Target, bacterial dihydroneopterin triphosphate 2'-epimerase: MGTIKLKKIRARTIIGCMGIERVEKQDILINLEVKYDSTKASLSDNVEDSLNYKDLEGKVVEFVENSDFHILERLSRAILEFILQDSRIKWSSIEIEKPKALKFCDTVSYSITSDDI

Starting nanobody: EVQLVESGGGLVQAGGSLRLSCVASGITISGHWLAWYRQPPGNERDWVATILGKATFYADSVKGRFTVSRDNAKNTLYLQMNSLEPEDTATYYCWDFDSQIWGQGTLVTVSS

Backbone model:
């Protein structure tokens, strides 16, 4: 099993329960880890045997930017279930940060793994 | 009672087309994350397509041939299947993430 890490994926989405949060998109950061059987790719040096992380990044951003969930717990679960539709992904971990959400800290985040769902 | 009901399956020759429908009742599916899955005979259920908002996503095996869409006024999810192959033979199910419910399935058989 190899692990691909996509760090600080930038996206803008509707997230939160407050009135303004339902109509204005917020900046979020997504830290994503996925595990897949990389044995064939590691031996062949063939990109077609690999999990395409550029494609994964693009799909995650598109999914997130078309969502309007209320809380990070729901958004995080939705993203995990979405990426796990690809049967090559055997395990995943996600952390979503709202870097401008709080006055006295740099960011707030929520994280879960596929073990938790 | 919340239900998803698929229809439009049947027997079709390779190269042909079918349109599947999934009608929701007891819930409004506008804004929901909806998906199509399929279960080939004797095999596990495989993901086919997803729609969320304006975004659509497809399994590699169906990309370019299948189109997922939604009609919110009719509370209905669609799957347009073109250029059908025998490997597309399966029972097709719709699924709603928001309610966590599945439809009962509609059988598609593609003959060579």
């Amino acid at each position: 099993m190899g692990t691909i890490k996509l760090k600080k994926i930038r996206a803008r989405t509707i997230i939160g329960c407050m009135g303004i949060e339902r109509v204005e998109k917020q900046d979020i950061l997504i830290n994503l880890e996925v595990k897949y059987d990389s044995t064939k790719a590691s031996l062949s040096d063939n990109v077609e045997d690999s999990l395409n992380y550029k494609d994964l990044e693009g799909k995650v951003v598109e999914f997130v930017e078309n969502s309007d969930f209320h809380i990070l717990e729901r958004l995080s679960r939705a993203i995990l279930e979405f990426i796990l539709q690809d049967s090559r992904i055997k395990w995943s971990s996600i952390e979503i940060e709202k870097p401008k959400a709080l006055k006295f800290c740099d960011t707030v985040s929520y994280s879960i793994t596929s073990d938790d769902i | 009672e919340v239900q998803l009901v698929e229809s439009g399956g049947g027997l079709v020759q390779a190269g042909g087309s079918l349109r599947l429908s999934c009608v929701a009742s007891g819930i409004t599916i506008s804004g929901h994350w909806l998906a199509w899955y399929r279960q080939p005979p004797g095999n596990e259920r495989d993901w086919v397509a997803t729609i969320l908002g304006k975004a659509t996503f497809y399994a590699d095996s169906v990309k370019g041939r299948f189109t997922v869409s939604r009609d919110n006024a009719k509370n209905t999810l669609y799957l347009q299947m073109n250029s059908l192959e025998p490997e597309d033979t399966a029972t097709y199910y719709c699924w709603d993430f928001d309610s966590q419910i599945w439809g009962q399935g509609t059988l598609v058989t593609v003959s060579s």

The site on the target is mostly helical. It combines a hydrophobic patch (Phe63, Ala78, Phe82 and the loop residue Phe69) with polar and charged groups (Lys59, Glu62, Asn66, Ser67, Arg74, Glu81 and Gln85). Numbering runs sequentially along each chain and follows no antibody scheme.

No experiment stands behind these structures or outcomes; all are predictions. Each edit is made to the baseline, the best binder so far.

## Design 1: G53F

Problem: Binder Gly53, in CDR2, only grazes target Asn66. Does G53F favour or disfavour binding?

Solution: It strongly disfavours predicted binding. The ring also only grazes Asn66, and binder Lys54 loses its backbone hydrogen bond to that residue. The loop may need glycine's flexibility.

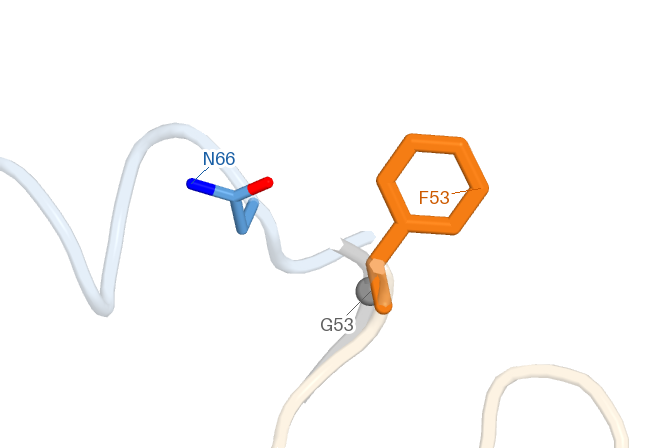
G53F beside target Asn66, with the old side chain gray, the new one orange and target residues blue. Dashes in these pictures mark polar contacts in a single prediction; the text goes by what most predictions agree on, which may be fewer bonds.

## Design 2: F97G

Problem: Binder Phe97, in CDR3, rests against target Phe69, Arg74, Ala78 and Glu81. What is the net effect of F97G?

Solution: A predicted gain, and F97G enters the baseline. Gly97 takes over from binder Asp98 in making a backbone hydrogen bond to Arg74, while binder Tyr37 gains a hydrogen bond to target Gln85. Removing the ring may let the binder settle better.

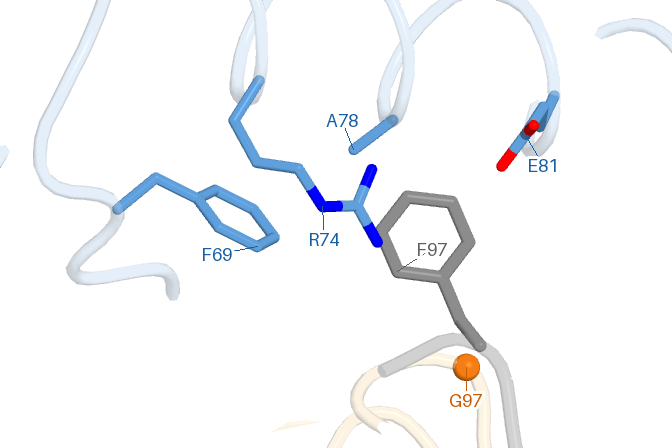
F97G with target Phe69, Arg74, Ala78 and Glu81.

## Design 3: F57V

Problem: Binder Phe57, in CDR2, lies against target Lys59, Glu62, Phe63 and Phe82. Is binding up, down or flat after F57V?

Solution: Far down in the prediction, with no reliable bound arrangement. Valine is probably too small to replace the ring.

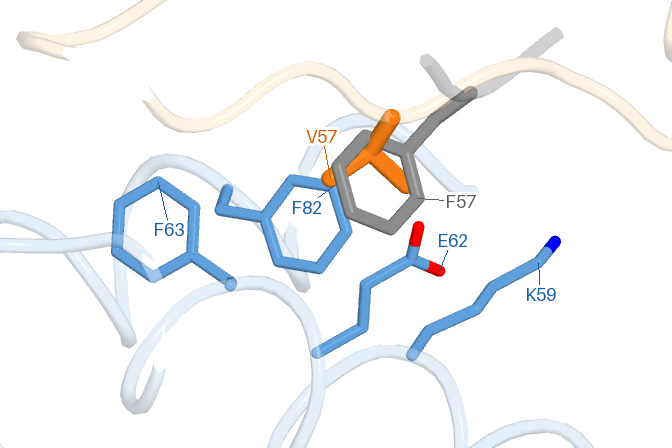
F57V with target Lys59, Glu62, Phe63 and Phe82.

## Design 4: L52F

Problem: Binder Leu52, in CDR2, touches target Phe63, Asn66 and Ser67. If we order L52F, should we expect better or worse binding?

Solution: Worse; predicted binding drops. The ring keeps Phe63 and Ser67 and reaches target Phe69 but leaves Asn66, suggesting that its bulk fits less well.

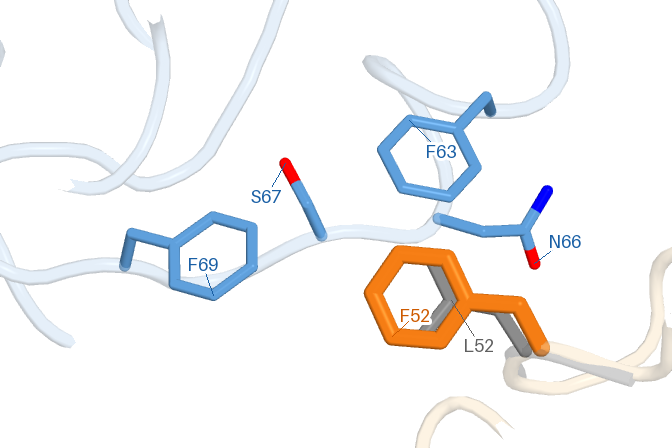
L52F with target Phe63, Asn66, Ser67 and Phe69.

## Design 5: A55L

Problem: Binder Ala55, in CDR2, sits against target Glu62 and Asn66. Is A55L favourable or unfavourable?

Solution: Very unfavourable, as modelled, and the binder cannot be placed with confidence. Leucine probably needs more room than the target helix allows.

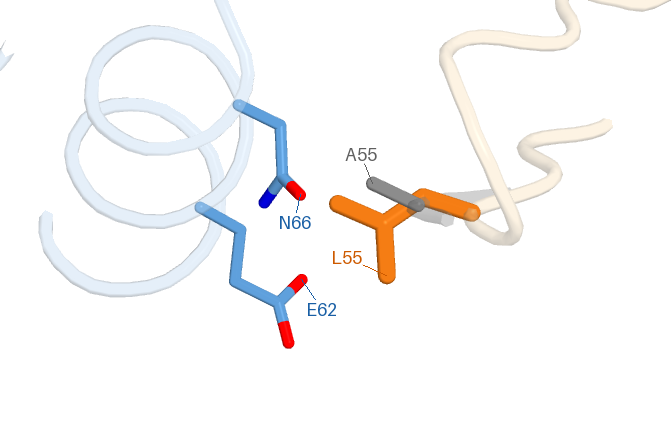
A55L with target Glu62 and Asn66.

## Design 6: G97Y

Problem: The backbone of binder Gly97 hydrogen-bonds to target Arg74. Does G97Y favour or disfavour binding?

Solution: It heavily disfavours computed binding. Tyrosine packs and hydrogen-bonds with target Arg74 and Glu81, and salt bridges form elsewhere. However, binder Tyr37, Leu52 and Lys54 lose their respective contacts with target Gln85, Ser67 and Asn66. A ring here may tilt the binder.

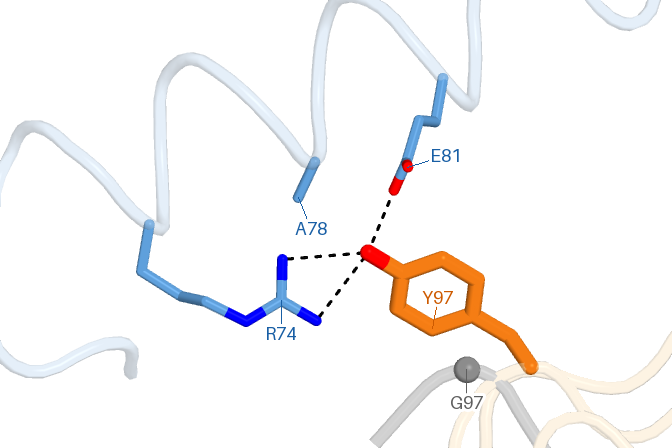
G97Y with target Arg74, Ala78 and Glu81.

## Design 7: W33T

Problem: Binder Trp33, in CDR1, covers target Phe63, Ala78, Glu81 and Phe82. What is the net effect of W33T?

Solution: Essentially none is predicted, so Trp33 stays. Threonine keeps only Phe63, but binder Asp98 gains a salt bridge to target Arg74, and binder Gln100 a hydrogen bond to Glu81. These may offset the lost packing.

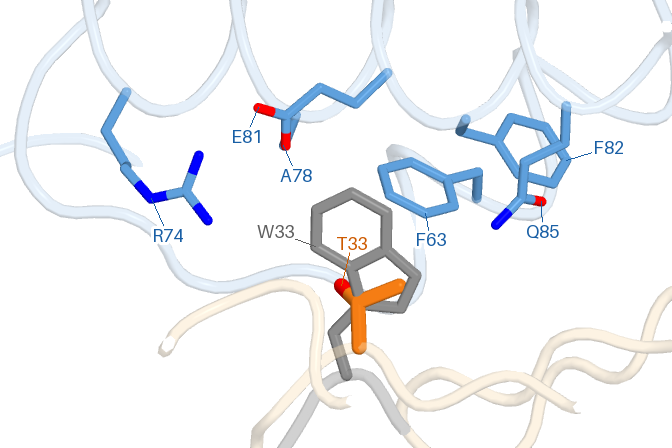
W33T with target Phe63, Arg74, Ala78, Glu81, Phe82 and Gln85.

## Design 8: A55R

Problem: The methyl of binder Ala55 meets target Glu62 and Asn66. Up, down or flat after A55R?

Solution: Predicted binding is sharply down, and no dependable complex emerges. Arginine could in principle pair with Glu62, but its size seems to matter more.

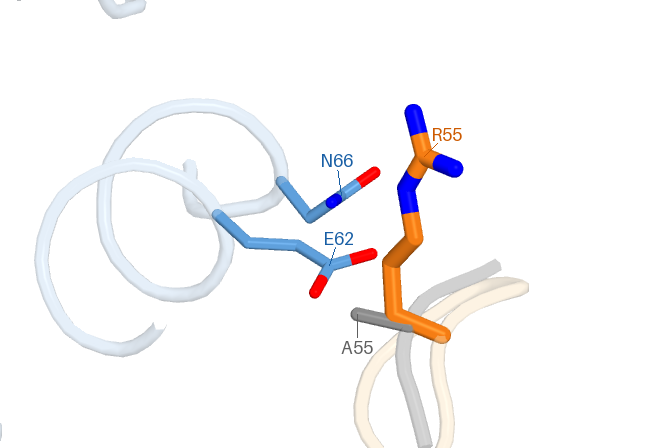
A55R with target Glu62 and Asn66.

## Design 9: F57K

Problem: Binder Phe57 contacts target Lys59, Glu62, Phe63 and Phe82. Would F57K bind better or worse than the baseline?

Solution: Much worse, by prediction, with no trustworthy placement. Lysine probably brings a charge against the target's rings while giving up aromatic packing.

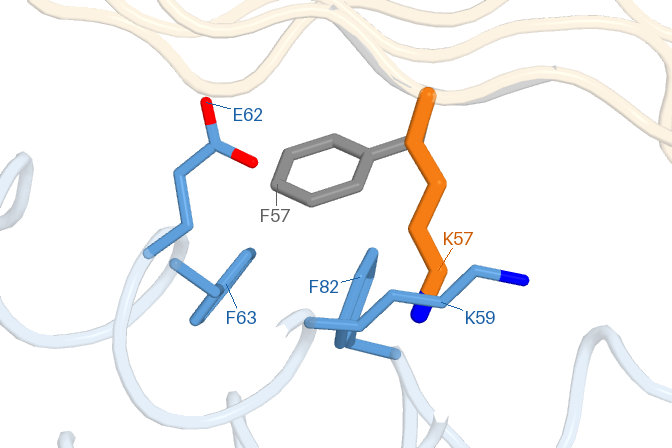
F57K laid onto the earlier design's pose, with target Lys59, Glu62, Phe63 and Phe82.

## Design 10: T50Y

Problem: Binder Thr50, in CDR2, hydrogen-bonds to target Gln85. Is T50Y favourable or unfavourable?

Solution: Strongly unfavourable in the prediction, which leaves the binder's position uncertain. Tyrosine keeps a hydroxyl but holds it much farther out, probably crowding the interface.

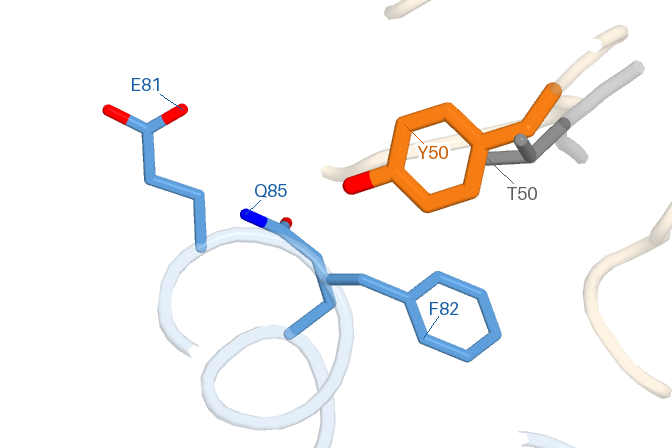
T50Y with target Glu81, Phe82 and Gln85.

## Design 11: W33D

Problem: Binder Trp33 spans target Phe63, Ala78, Glu81 and Phe82. Does W33D favour or disfavour binding?

Solution: It disfavours predicted binding. Like threonine, aspartate packs only against Phe63, and the same polar contacts appear elsewhere; binder Trp95 also meets Glu81. The likely difference is aspartate's negative charge, which sits close to that of Glu81.

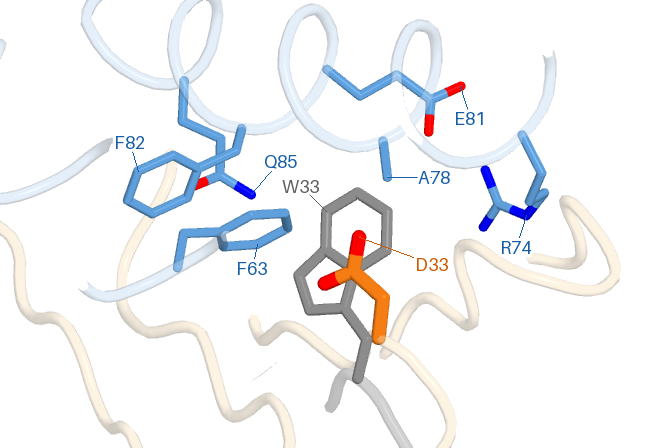
W33D with target Phe63, Arg74, Ala78, Glu81, Phe82 and Gln85.

## Design 12: F57M

Problem: Binder Phe57 leans on target Lys59, Glu62, Phe63 and Phe82. What is the net effect of F57M?

Solution: A large computed loss, without a convincing bound structure. Methionine is hydrophobic and similar in size, so the flat, rigid ring itself appears to matter.

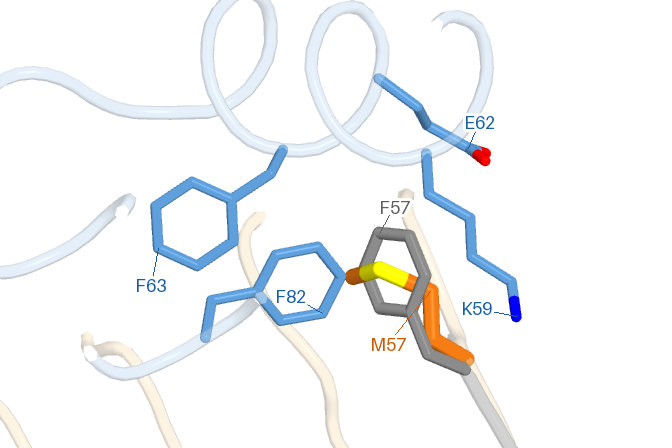
F57M with target Lys59, Glu62, Phe63 and Phe82.

## Design 13: A55K

Problem: Binder Ala55 abuts target Glu62 and Asn66. Up, down or flat after A55K?

Solution: Far down, as predicted binding goes, and the placement is unreliable. As with arginine, a complementary charge apparently cannot make up for added bulk.

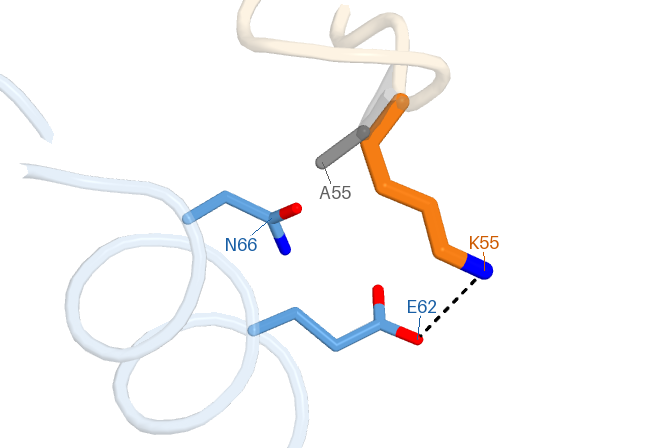
A55K with target Glu62 and Asn66.

## Design 14: F57I

Problem: Binder Phe57 nestles among target Lys59, Glu62, Phe63 and Phe82. Suppose we order F57I: is it better or worse?

Solution: Expected binding is far worse, with no credible complex to inspect. A branched aliphatic group seems unable to mimic an aromatic face.

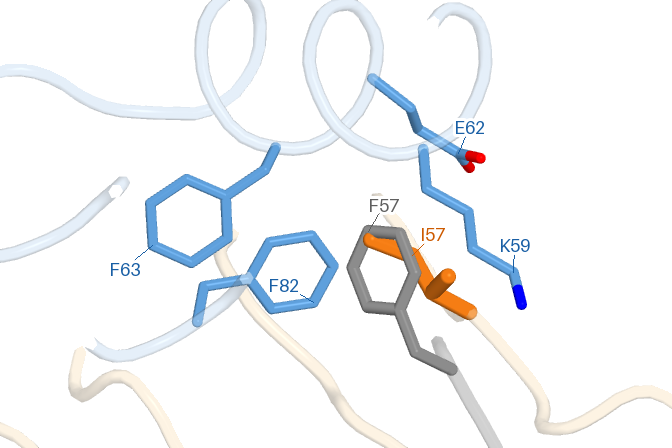
F57I with target Lys59, Glu62, Phe63 and Phe82.

## Design 15: L52I

Problem: Binder Leu52 meets target Phe63, Asn66 and Ser67. Is L52I favourable or unfavourable?

Solution: Favourable in the prediction, so L52I joins F97G in the baseline. Isoleucine touches the same residues. Binder Tyr37 and Thr50 lose their hydrogen bonds to target Gln85, binder Trp33 leaves target Phe82, and binder Asp98 nears the like-charged target Asp68. These contacts do not explain the gain.

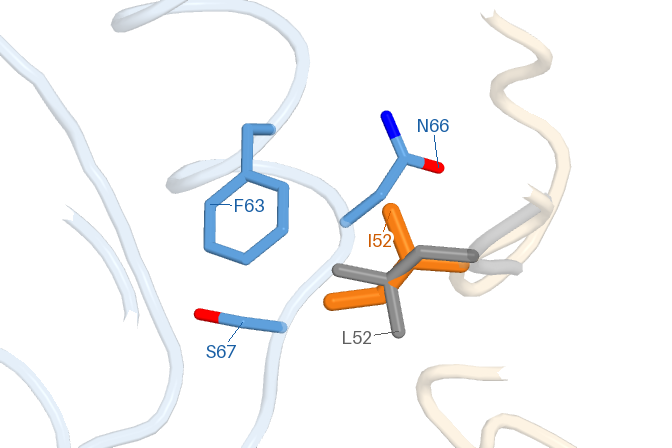
L52I with target Phe63, Asn66 and Ser67.

## Design 16: A55E

Problem: Binder Ala55 still touches target Glu62 and Asn66. Does A55E favour or disfavour binding?

Solution: It greatly disfavours modelled binding. Glutamate keeps these contacts but puts a negative charge beside Glu62, probably adding repulsion to crowding.

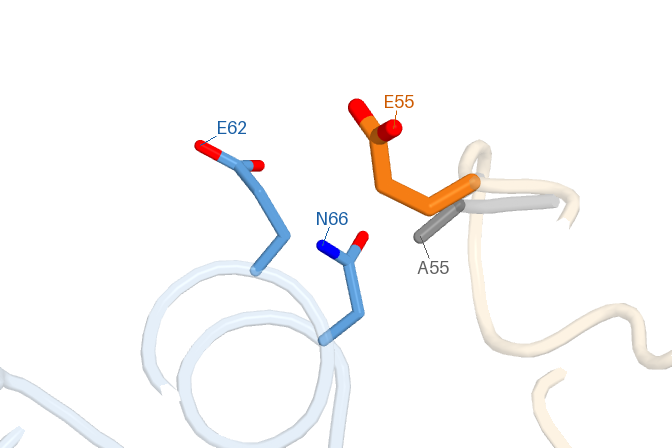
A55E with target Glu62 and Asn66.

## Design 17: A55T

Problem: Binder Ala55 tucks against target Glu62 and Asn66. What is the net effect of A55T?

Solution: A large predicted loss. Threonine touches Glu62 and hydrogen-bonds to Asn66, but the backbone of binder Lys54 loses its own bond to Asn66. Even modest extra bulk may displace the loop.

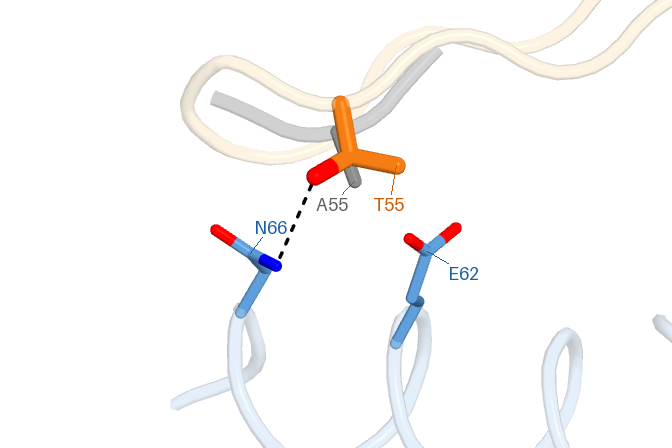
A55T with target Glu62 and Asn66.

## Design 18: W33F

Problem: In the current baseline, binder Trp33 rests on target Phe63 and Ala78. Up, down or flat after W33F?

Solution: Predicted binding is far up, and W33F is kept. Phenylalanine holds those contacts and adds target Glu81, Phe82 and Gln85. Binder Tyr37 and Thr50 regain their hydrogen bonds to Gln85, binder Ile52 reaches target Phe69, and binder Asp98 is no longer close to target Asp68. The smaller ring probably allows closer seating while still covering the patch.

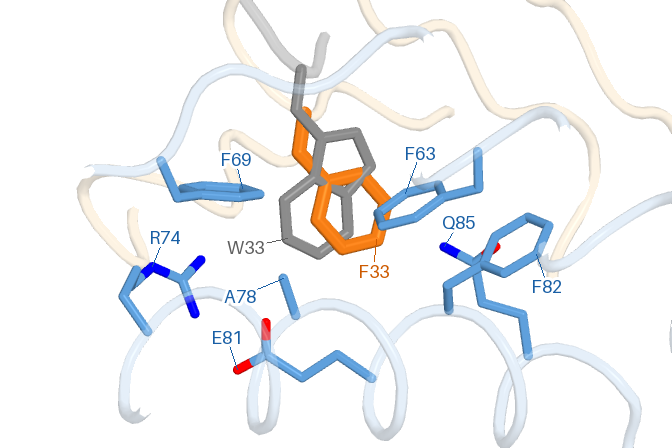
W33F with target Phe63, Phe69, Arg74, Ala78, Glu81, Phe82 and Gln85.

## What the target wants

The best design carries W33F, L52I and F97G. Its modelled interface is confident, and it is predicted to bind far better than the start.

Final sequence: EVQLVESGGGLVQAGGSLRLSCVASGITISGHFLAWYRQPPGNERDWVATIIGKATFYADSVKGRFTVSRDNAKNTLYLQMNSLEPEDTATYYCWDGDSQIWGQGTLVTVSS

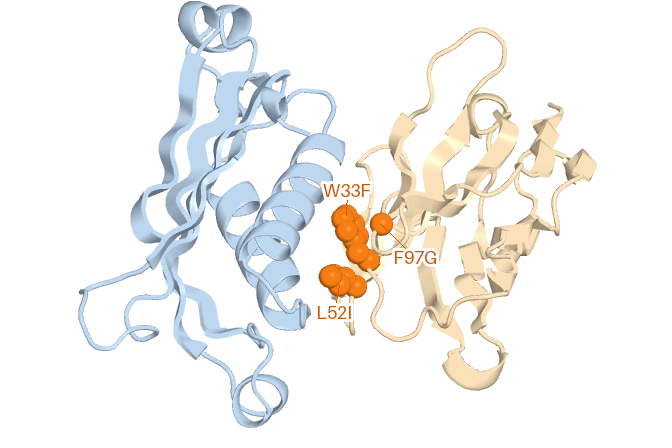
The whole final complex, with the target pale blue, the binder pale orange and side chains that differ from the start as orange spheres.

The predictions favour phenylalanine at binder positions 33 and 57, both against target Phe63 and Phe82. At 33 it outperforms tryptophan, and at 57 none of the non-aromatic replacements tried comes close. Isoleucine is preferred at 52, beside target Phe63, Asn66, Ser67 and Phe69.

Around this core, they favour small binder residues: Thr50, Gly53, Ala55 and Gly97. Modelled hydrogen bonds link binder Tyr37, Trp47 and Thr50 to target Gln85, binder Gln100 to target Glu81, and the binder's backbone at Lys54 and Gly97 to target Asn66 and Arg74, respectively.

In the binder, the predictions argue against rings at 50, 52, 53 and 97, anything larger than alanine at 55, and acidic side chains facing target Glu62 or Glu81.